Interviewer: The target is the ATP-dependent RNA helicase DHX8-like isoform X1 from Hydra vulgaris, possibly just one domain of it. Everything here, structures and outcomes alike, is computed; no assay has measured binding.
Target sequence: MEELRQLEFLSLLSKVCTELENHLKINDKTLAEFIIMLASKSKTVKGFKSQLYKNGAEFPDSLILNLHRLTKHLHPVCPSKREVSVLY
Starting antibody, heavy (H:) and light (L:) variable chains: VH: QVQLVQSGAEVKKPGSSVKVSCKASGGTSKISGAGWVRQAPGQGLEWVGSVFLPLGKTNYARKFQGRVTITADKSSNIAYMELTSLRFEDTAVYYCARNNRKIKASSTAYSLYEFDVWGQGTTVTVSS VL: QSALTQPPSASGSPGQSVTISCTGTYNDVRGFKVVSWYQQHAGKVPKLMIFEDSKRHSGVPDRFSGSKSGNTASLTVSGLQAEDEADYYCSSYTSSSNTAVFGGGTKLTVL

Folding the sequences together gives this model.
């Protein structure tokens, strides 16, 4: 069980690094870990955006949405259409 | 408006250690890296290492691994660089520097290592 | 030896343009990621001029411009002025080691 959660985290970390590379031309595992930590503190896309902005990460909305969707894969809170529309 | 103030000049013997402090004041960004860059007399800039402040995670240039330790105290806004087993070639000005910029929606590229704020420098002289 | 190669010197007359190159020499075939440029006058601390490849830092005159193509970044100083005489360093992040690197520096002389 713990080994499966470690593998899921490493997979998420890799995908977050890929999203950061695609949007920001950066592949930094430390930044990716921090972003995952912020996502774990937030249940909604709007809450995640607020946490990112509070910490100085004023990311594009497309990146925020992608990162939120990726982080829900490991700890699924079923995202609603309402959550997506609040971002926009 | 962010300022970095470093500790004073040091004269050290070979084989000893030095610990340089760097205090940040003003409106610091939370998603920020603090780095250390040195410049030997008449030479260029050389990156020593950095710490990612929110997580306390460090990266060091290969040439300094095993001899350098970078730490940060979030409560006091002070970062430290300690360099051990000092050699004559470690004689340099040691700068602390910080990326204090936000990542914005208009950003198309970003690096934790784009230093927009610099300390005044700390001269470390290694002599016998 | 630096992983970023700059010419050791460059020169121009007042009012002319000068371009300083910065070329990656790492084995990482993806090249360097994000380039910044620093100016350092003699006896002074470095100053960030260009970030995110081509964006001018606050207070930097628009006669300074940055660009990047492939594995080479360029800093162009147009309308050259006496105060532009300084050392210029490119810097970039390398993904293979999650570390920054500086170019060797270019001494710009205004003739």

Interviewer: Numbering runs sequentially along each chain. The first trial pairs H:I31L in CDR-H1 with H:K57Y in CDR-H2. What happens?

Designer: Predicted affinity decreases sharply, so the starting design remains the current lead. There, H:I31 sits against target L31, F34, N55 and G56 and shares a backbone-backbone H-bond with N55, while H:K57 lies on T30 and forms a salt bridge with E33. The variant has no reliable modelled placement. Tyrosine cannot replace lysine's positive charge opposite E33, which may contribute, but the paired edits can't be separated.

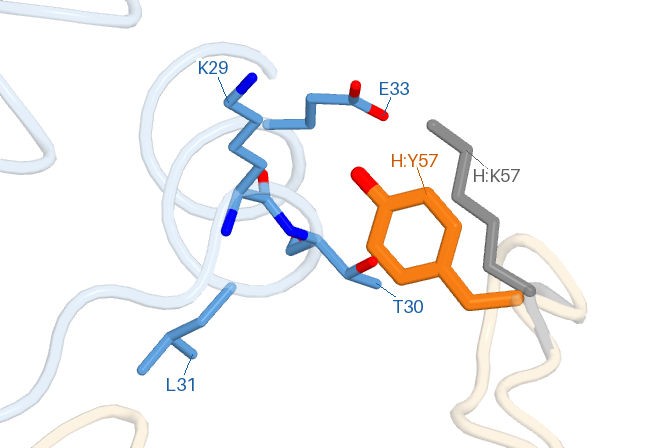
H:K57Y laid onto the earlier design's pose near target K29, T30, L31 and E33, with the old side chain gray, the new one orange and the target's residues blue. The close-ups each come from a single predicted structure, whose polar contacts are dashed; some don't hold up in repeat predictions, and the text doesn't count them.

Interviewer: Next come two CDR-H3 edits, H:I103N and H:T108V. How do they fare?

Designer: A large predicted loss, and the current lead stays put. H:I103 rests on target L24 and F59, and its backbone H-bonds to G56 and E58. H:T108 only grazes H23, L24 and K25. The variant's pose is unreliable, so its new contacts can't be read. Polar asparagine is probably a poor match for the greasy surface of L24 and F59, though H:T108V may also play a part.

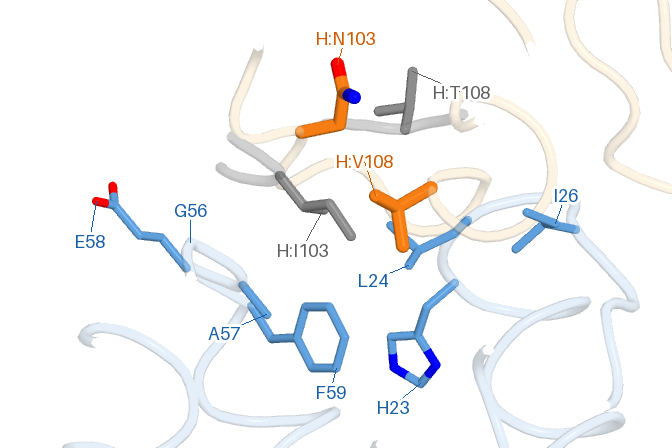
H:I103N and H:T108V laid onto the earlier design's pose, with target H23, L24, I26, G56, A57, E58 and F59.

Interviewer: The third trial joins H:F52G in CDR-H2 to L:K33P in CDR-L1. What is the outcome?

Designer: The pair is predicted to be very harmful, and neither edit is kept. H:F52 lays its ring on target T30 and F34, whereas L:K33 has no steady contact to lose. Glycine has no side chain, so the likeliest cost is the missing aromatic surface. No trustworthy pose is available to confirm it.

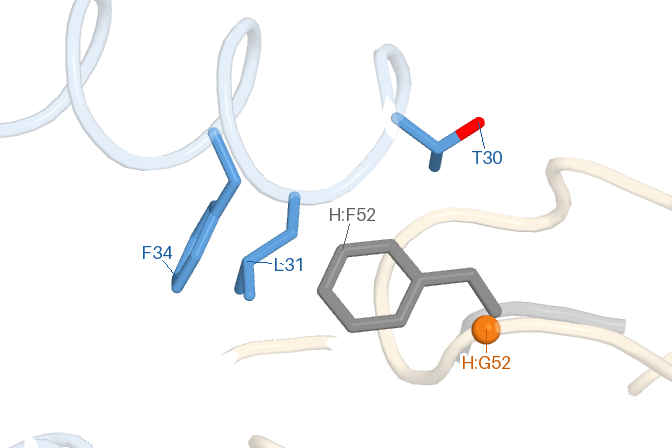
H:F52G laid onto the earlier design's pose, with target T30, L31 and F34.

Interviewer: H:F52Y comes alone, and it keeps an aromatic ring. Does that matter to the result?

Designer: It is predicted to bind much more weakly, so phenylalanine stays. The original ring still covers target T30 and F34 in the current lead, but the tyrosine version settles into no dependable pose. The added hydroxyl may be unwelcome in a contact that is largely nonpolar. Being a single edit, this one does pin the loss on position 52.

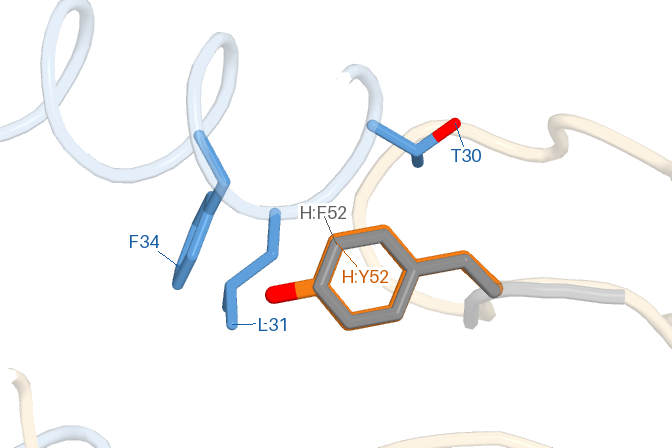
H:F52Y laid onto the earlier design's pose, with target T30, L31 and F34.

Interviewer: What about H:P54V in CDR-H2 together with H:L112R in CDR-H3?

Designer: The modelled interaction gets much weaker, and the current lead is unchanged. H:P54 touches target F34, and H:L112 makes only light contact with D28. Valine is also nonpolar, and arginine's charge is opposite to that of D28, so simple chemistry doesn't account for the loss. The variant's uncertain pose leaves it unexplained.

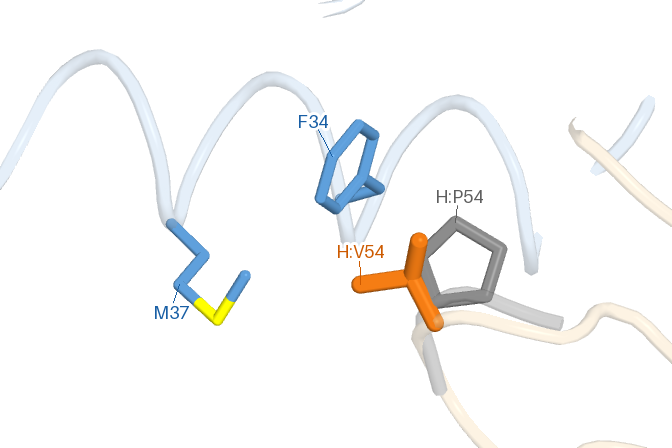
H:P54V laid onto the earlier design's pose, with target F34 and M37.

Interviewer: Now a single light-chain edit in CDR-L3, L:N98E. What does it do?

Designer: Predicted affinity increases plainly, and L:N98E is carried forward in a new current lead. Asparagine just brushes target N27. Glutamate lies against K29, although it also comes near D28, which carries the same negative charge. Attraction to positive K29 may outweigh that repulsion. Elsewhere, H:K57 gains an H-bond to T30, H:I103 reaches L31 and H:L112 reaches T30.

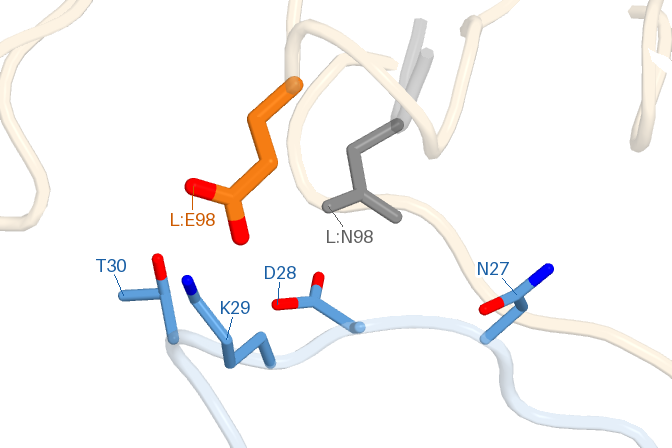
L:N98E with target N27, D28, K29 and T30.

Interviewer: With L:E98 in place, the next trial combines H:Y110Q in CDR-H3 with L:K33Q in CDR-L1. Which way does it go?

Designer: There is another plain predicted gain, and both edits join the current lead. H:Y110 lightly touches target I26, N27 and L31. H:Q110 instead uses its side chain to H-bond to the backbone of L24, while its own backbone H-bonds to K25 and it rests on I26. L:Q33 has no steady contact, so glutamine's polar side chain at H:110 is the likelier contributor, though the trial doesn't isolate it. The pose also shifts: H:K104 gains a salt bridge with E58, and H:K57 gives up the one with E33.

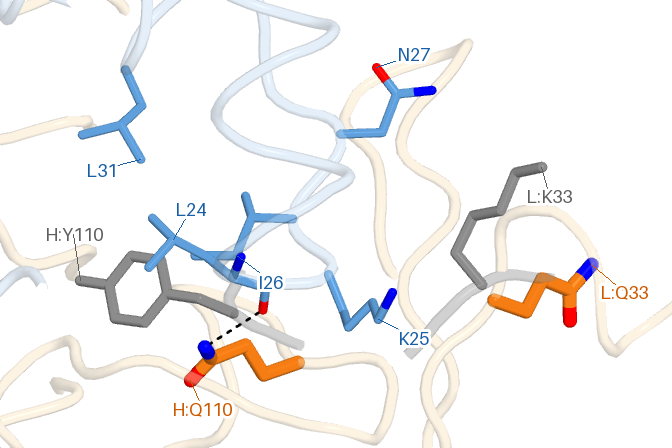
H:Y110Q and L:K33Q with target L24, K25, I26, N27 and L31.

Interviewer: H:Q110R then tests that same position alone. Does arginine do the job?

Designer: No, it is predicted to be very harmful, and H:Q110 stays. Arginine loses both H-bonds, to target L24 and K25, and merely skims I26. Its positive charge may sit poorly near K25. The H:K57 salt bridge with E33 returns, but the one between H:K104 and E58 disappears.

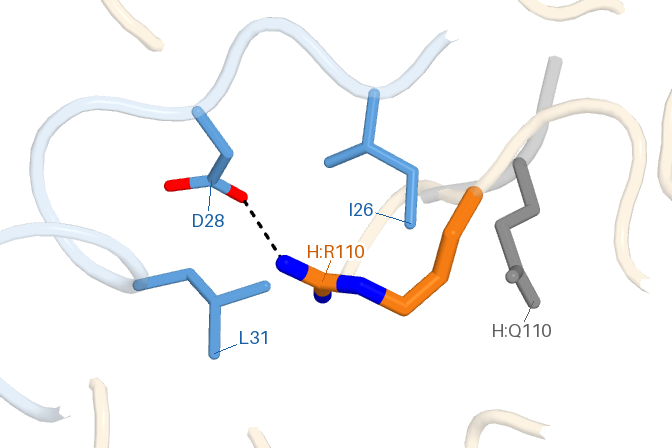
H:Q110R, with the old binder laid onto the new pose, and target I26, D28 and L31.

Interviewer: Back to CDR-H2 for H:F52V, alongside H:T108K in CDR-H3. What is the prediction?

Designer: A large loss in predicted affinity; both edits are dropped. In the current lead, H:F52 covers target T30, L31 and F34, and H:T108 sits lightly by L24 and K25. Valine is nonpolar but smaller and has no ring, so lost aromatic surface is a reasonable inference. Lysine near K25 could also hurt, and the unreliable pose can't divide the blame.

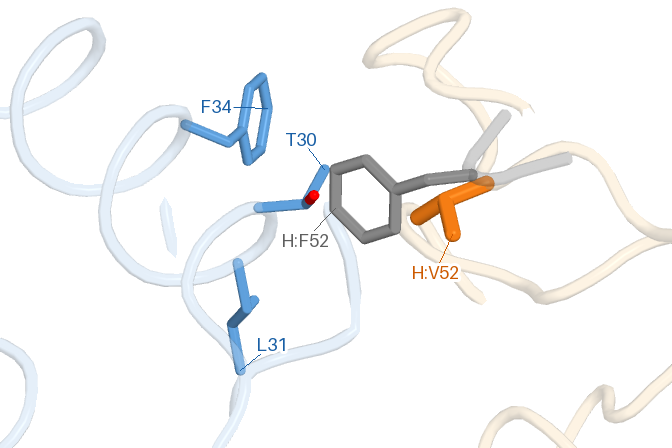
H:F52V laid onto the earlier design's pose, with target T30, L31 and F34.

Interviewer: The same threonine changes again in H:T108E, this time with L:E98L. How does that pair do?

Designer: It is predicted to bind more weakly, by a plain margin, so the current lead holds. H:E108 makes the same light contact with target L24 and K25 as threonine did. L:E98 sits near D28, and leucine there has no steady contact. Losing the glutamate's charge may matter, but its contacts in the current lead don't show why, and H:T108E changes too.

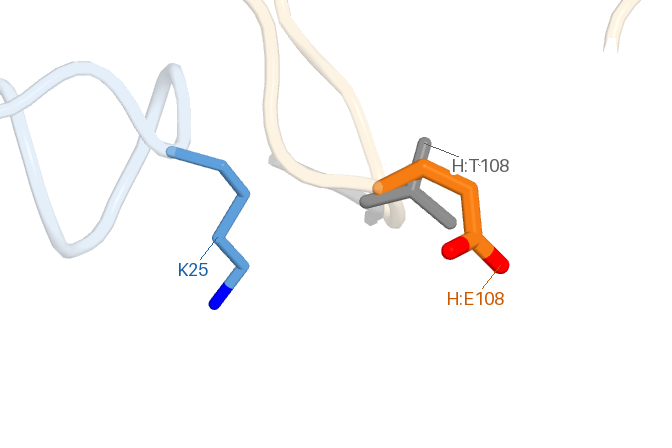
H:T108E, with the old binder laid onto the new pose, and target K25.

Interviewer: Next, H:S107N in CDR-H3 and L:Y93M in CDR-L3. Both begin with slight contacts, so is the change harmless?

Designer: Far from it: the predicted loss is large, and neither edit is kept. H:S107 grazes target K25 and L:Y93 grazes D28; both replacements lose steady contact. The wider change is a shifted pose, in which H:I31 loses its backbone H-bond with N55, H:F52 leaves L31 and H:K102 leaves G56. That fits the loss, but doesn't show which edit causes it.

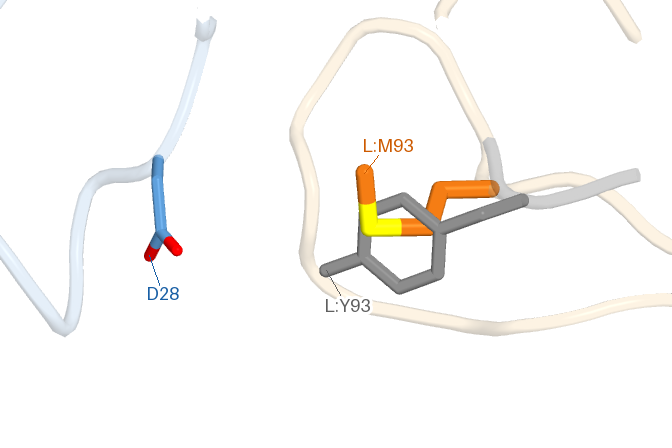
L:Y93M with target D28.

Interviewer: H:I103V is a small, single edit in CDR-H3. Is it tolerated?

Designer: It is predicted to be very harmful, and isoleucine stays. H:I103 has backbone H-bonds to target G56 and E58 and rests on F59. In the shifted pose, H:V103 meets L31 instead and has none of those contacts. Valine is slightly smaller, so it may fill the site less well, even though it is still nonpolar.

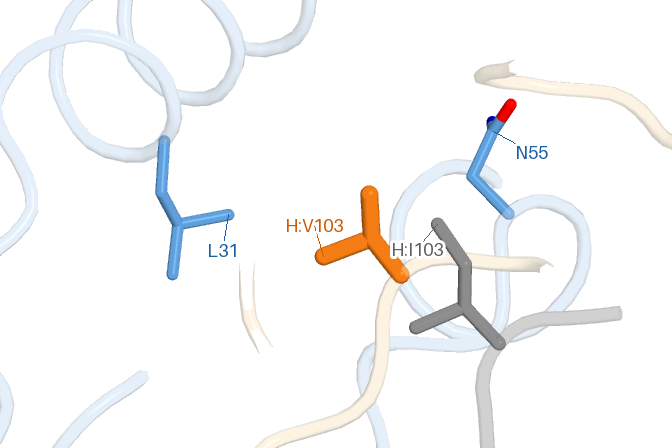
H:I103V, with the old binder laid onto the new pose, and target L31 and N55.

Interviewer: Two lysines change next: H:K30M in CDR-H1 and H:K102Y in CDR-H3. What follows?

Designer: The modelled interaction weakens greatly, leaving the current lead as it was. H:K30 lies on target N55, while H:K102 touches G56 and E58 and forms a salt bridge with E58. Both new side chains lack steady contact. Removing a positive charge opposite E58 is a likely part of the cost, but H:K30M and the shifted pose may contribute.

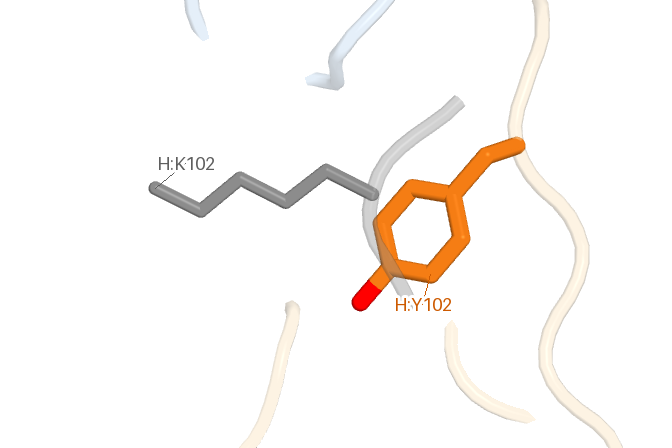
H:K102Y, with the old binder laid onto the new pose and no target residue close enough to be drawn.

Interviewer: Histidine is tried in CDR-H2 as H:F52H, with L:S95Y in CDR-L3. What is the verdict?

Designer: Another large predicted loss, so both original residues remain. H:F52 covers target T30, L31 and F34; the side chain of L:S95 H-bonds to the backbone of N27. Histidine is more polar than phenylalanine, and tyrosine is much bulkier than serine, so either could disturb its site. The model offers no dependable pose to choose between them.

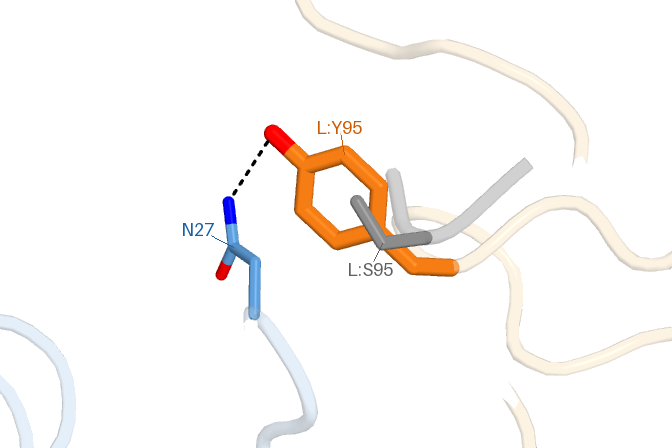
L:S95Y with target N27.

Interviewer: H:A109S in CDR-H3 and L:V34S in CDR-L1 are both modest in size. Do they pass?

Designer: They are predicted to bind much more weakly together, and the current lead stays. H:A109 only skims target K25 and L:V34 has no steady contact, so the local contacts don't explain the drop. The pose moves, though: H:I31 loses its backbone H-bond with N55, and H:K102 leaves E58.

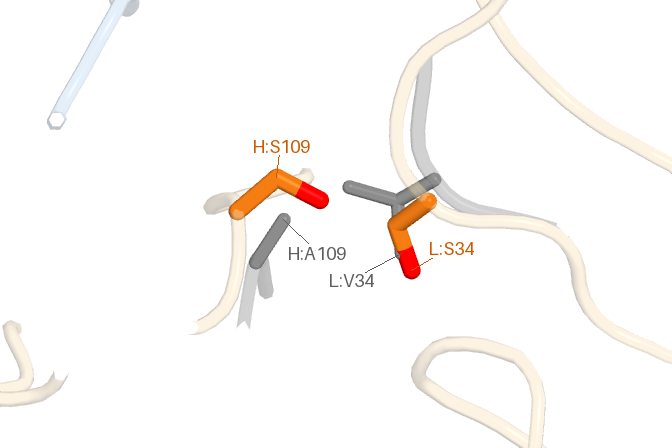
H:A109S and L:V34S, with the old binder laid onto the new pose and no target residue close enough to be drawn.

Interviewer: And H:A105S, a single edit in CDR-H3?

Designer: Predicted affinity falls a long way, so alanine is retained. Yet serine still touches target P60 and even gains a backbone-backbone H-bond with E58, while H:K57 regains its salt bridge with E33. The listed contacts don't explain this result.

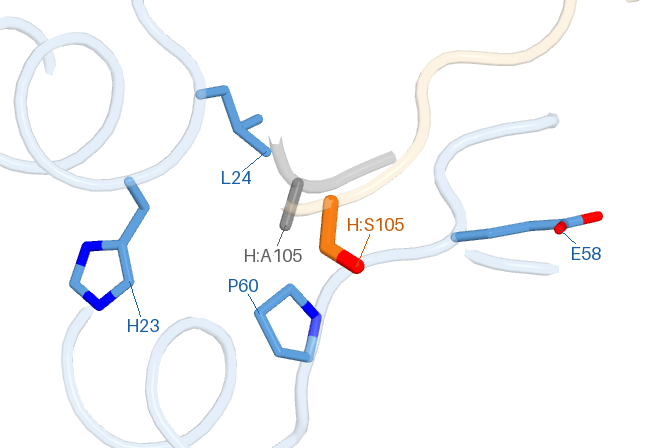
H:A105S with target H23, L24, E58 and P60.

Interviewer: Which design stands at the end?

Designer: The current lead from the H:Y110Q and L:K33Q trial, which also carries L:N98E. It is predicted to bind far more tightly than the start, with moderate confidence in its modelled interface.
Final design: VH: QVQLVQSGAEVKKPGSSVKVSCKASGGTSKISGAGWVRQAPGQGLEWVGSVFLPLGKTNYARKFQGRVTITADKSSNIAYMELTSLRFEDTAVYYCARNNRKIKASSTAQSLYEFDVWGQGTTVTVSS VL: QSALTQPPSASGSPGQSVTISCTGTYNDVRGFQVVSWYQQHAGKVPKLMIFEDSKRHSGVPDRFSGSKSGNTASLTVSGLQAEDEADYYCSSYTSSSETAVFGGGTKLTVL

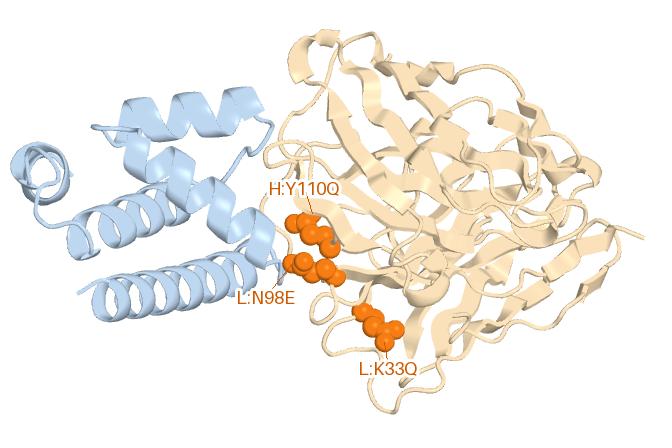
The whole final complex, target pale blue and binder pale orange, with the side chains that differ from the start as orange spheres.

Interviewer: So what does this target want from a binder?

Designer: The predictions favor a nonpolar heavy-chain surface over target T30, L31 and F34. H:F52 is central: tyrosine alone fails there, and glycine, valine and histidine fail in pairs. H:I31, H:P54 and H:L55 complete that patch, although H:L55 is untested and the other two change only in pairs. In CDR-H3, the predictions favor isoleucine at H:103, where even valine costs a lot, and alanine over serine at H:105.

Positive side chains suit E58, which H:K102 and H:K104 both reach, though H:K104 is never varied and H:K102 only alongside H:K30. At H:110, a neutral, polar glutamine serves the L24 to I26 stretch better than arginine; its advantage over tyrosine comes with L:K33Q. On the light chain, glutamate beats asparagine at L:98, and small L:S95 reaches the backbone of N27.

What to avoid, then, is polar or smaller replacements at H:F52 and H:I103, and positive charge at H:110. Nor should a single contact be trusted too far: the H:K57 salt bridge with E33 reappears in several variants predicted to be much weaker.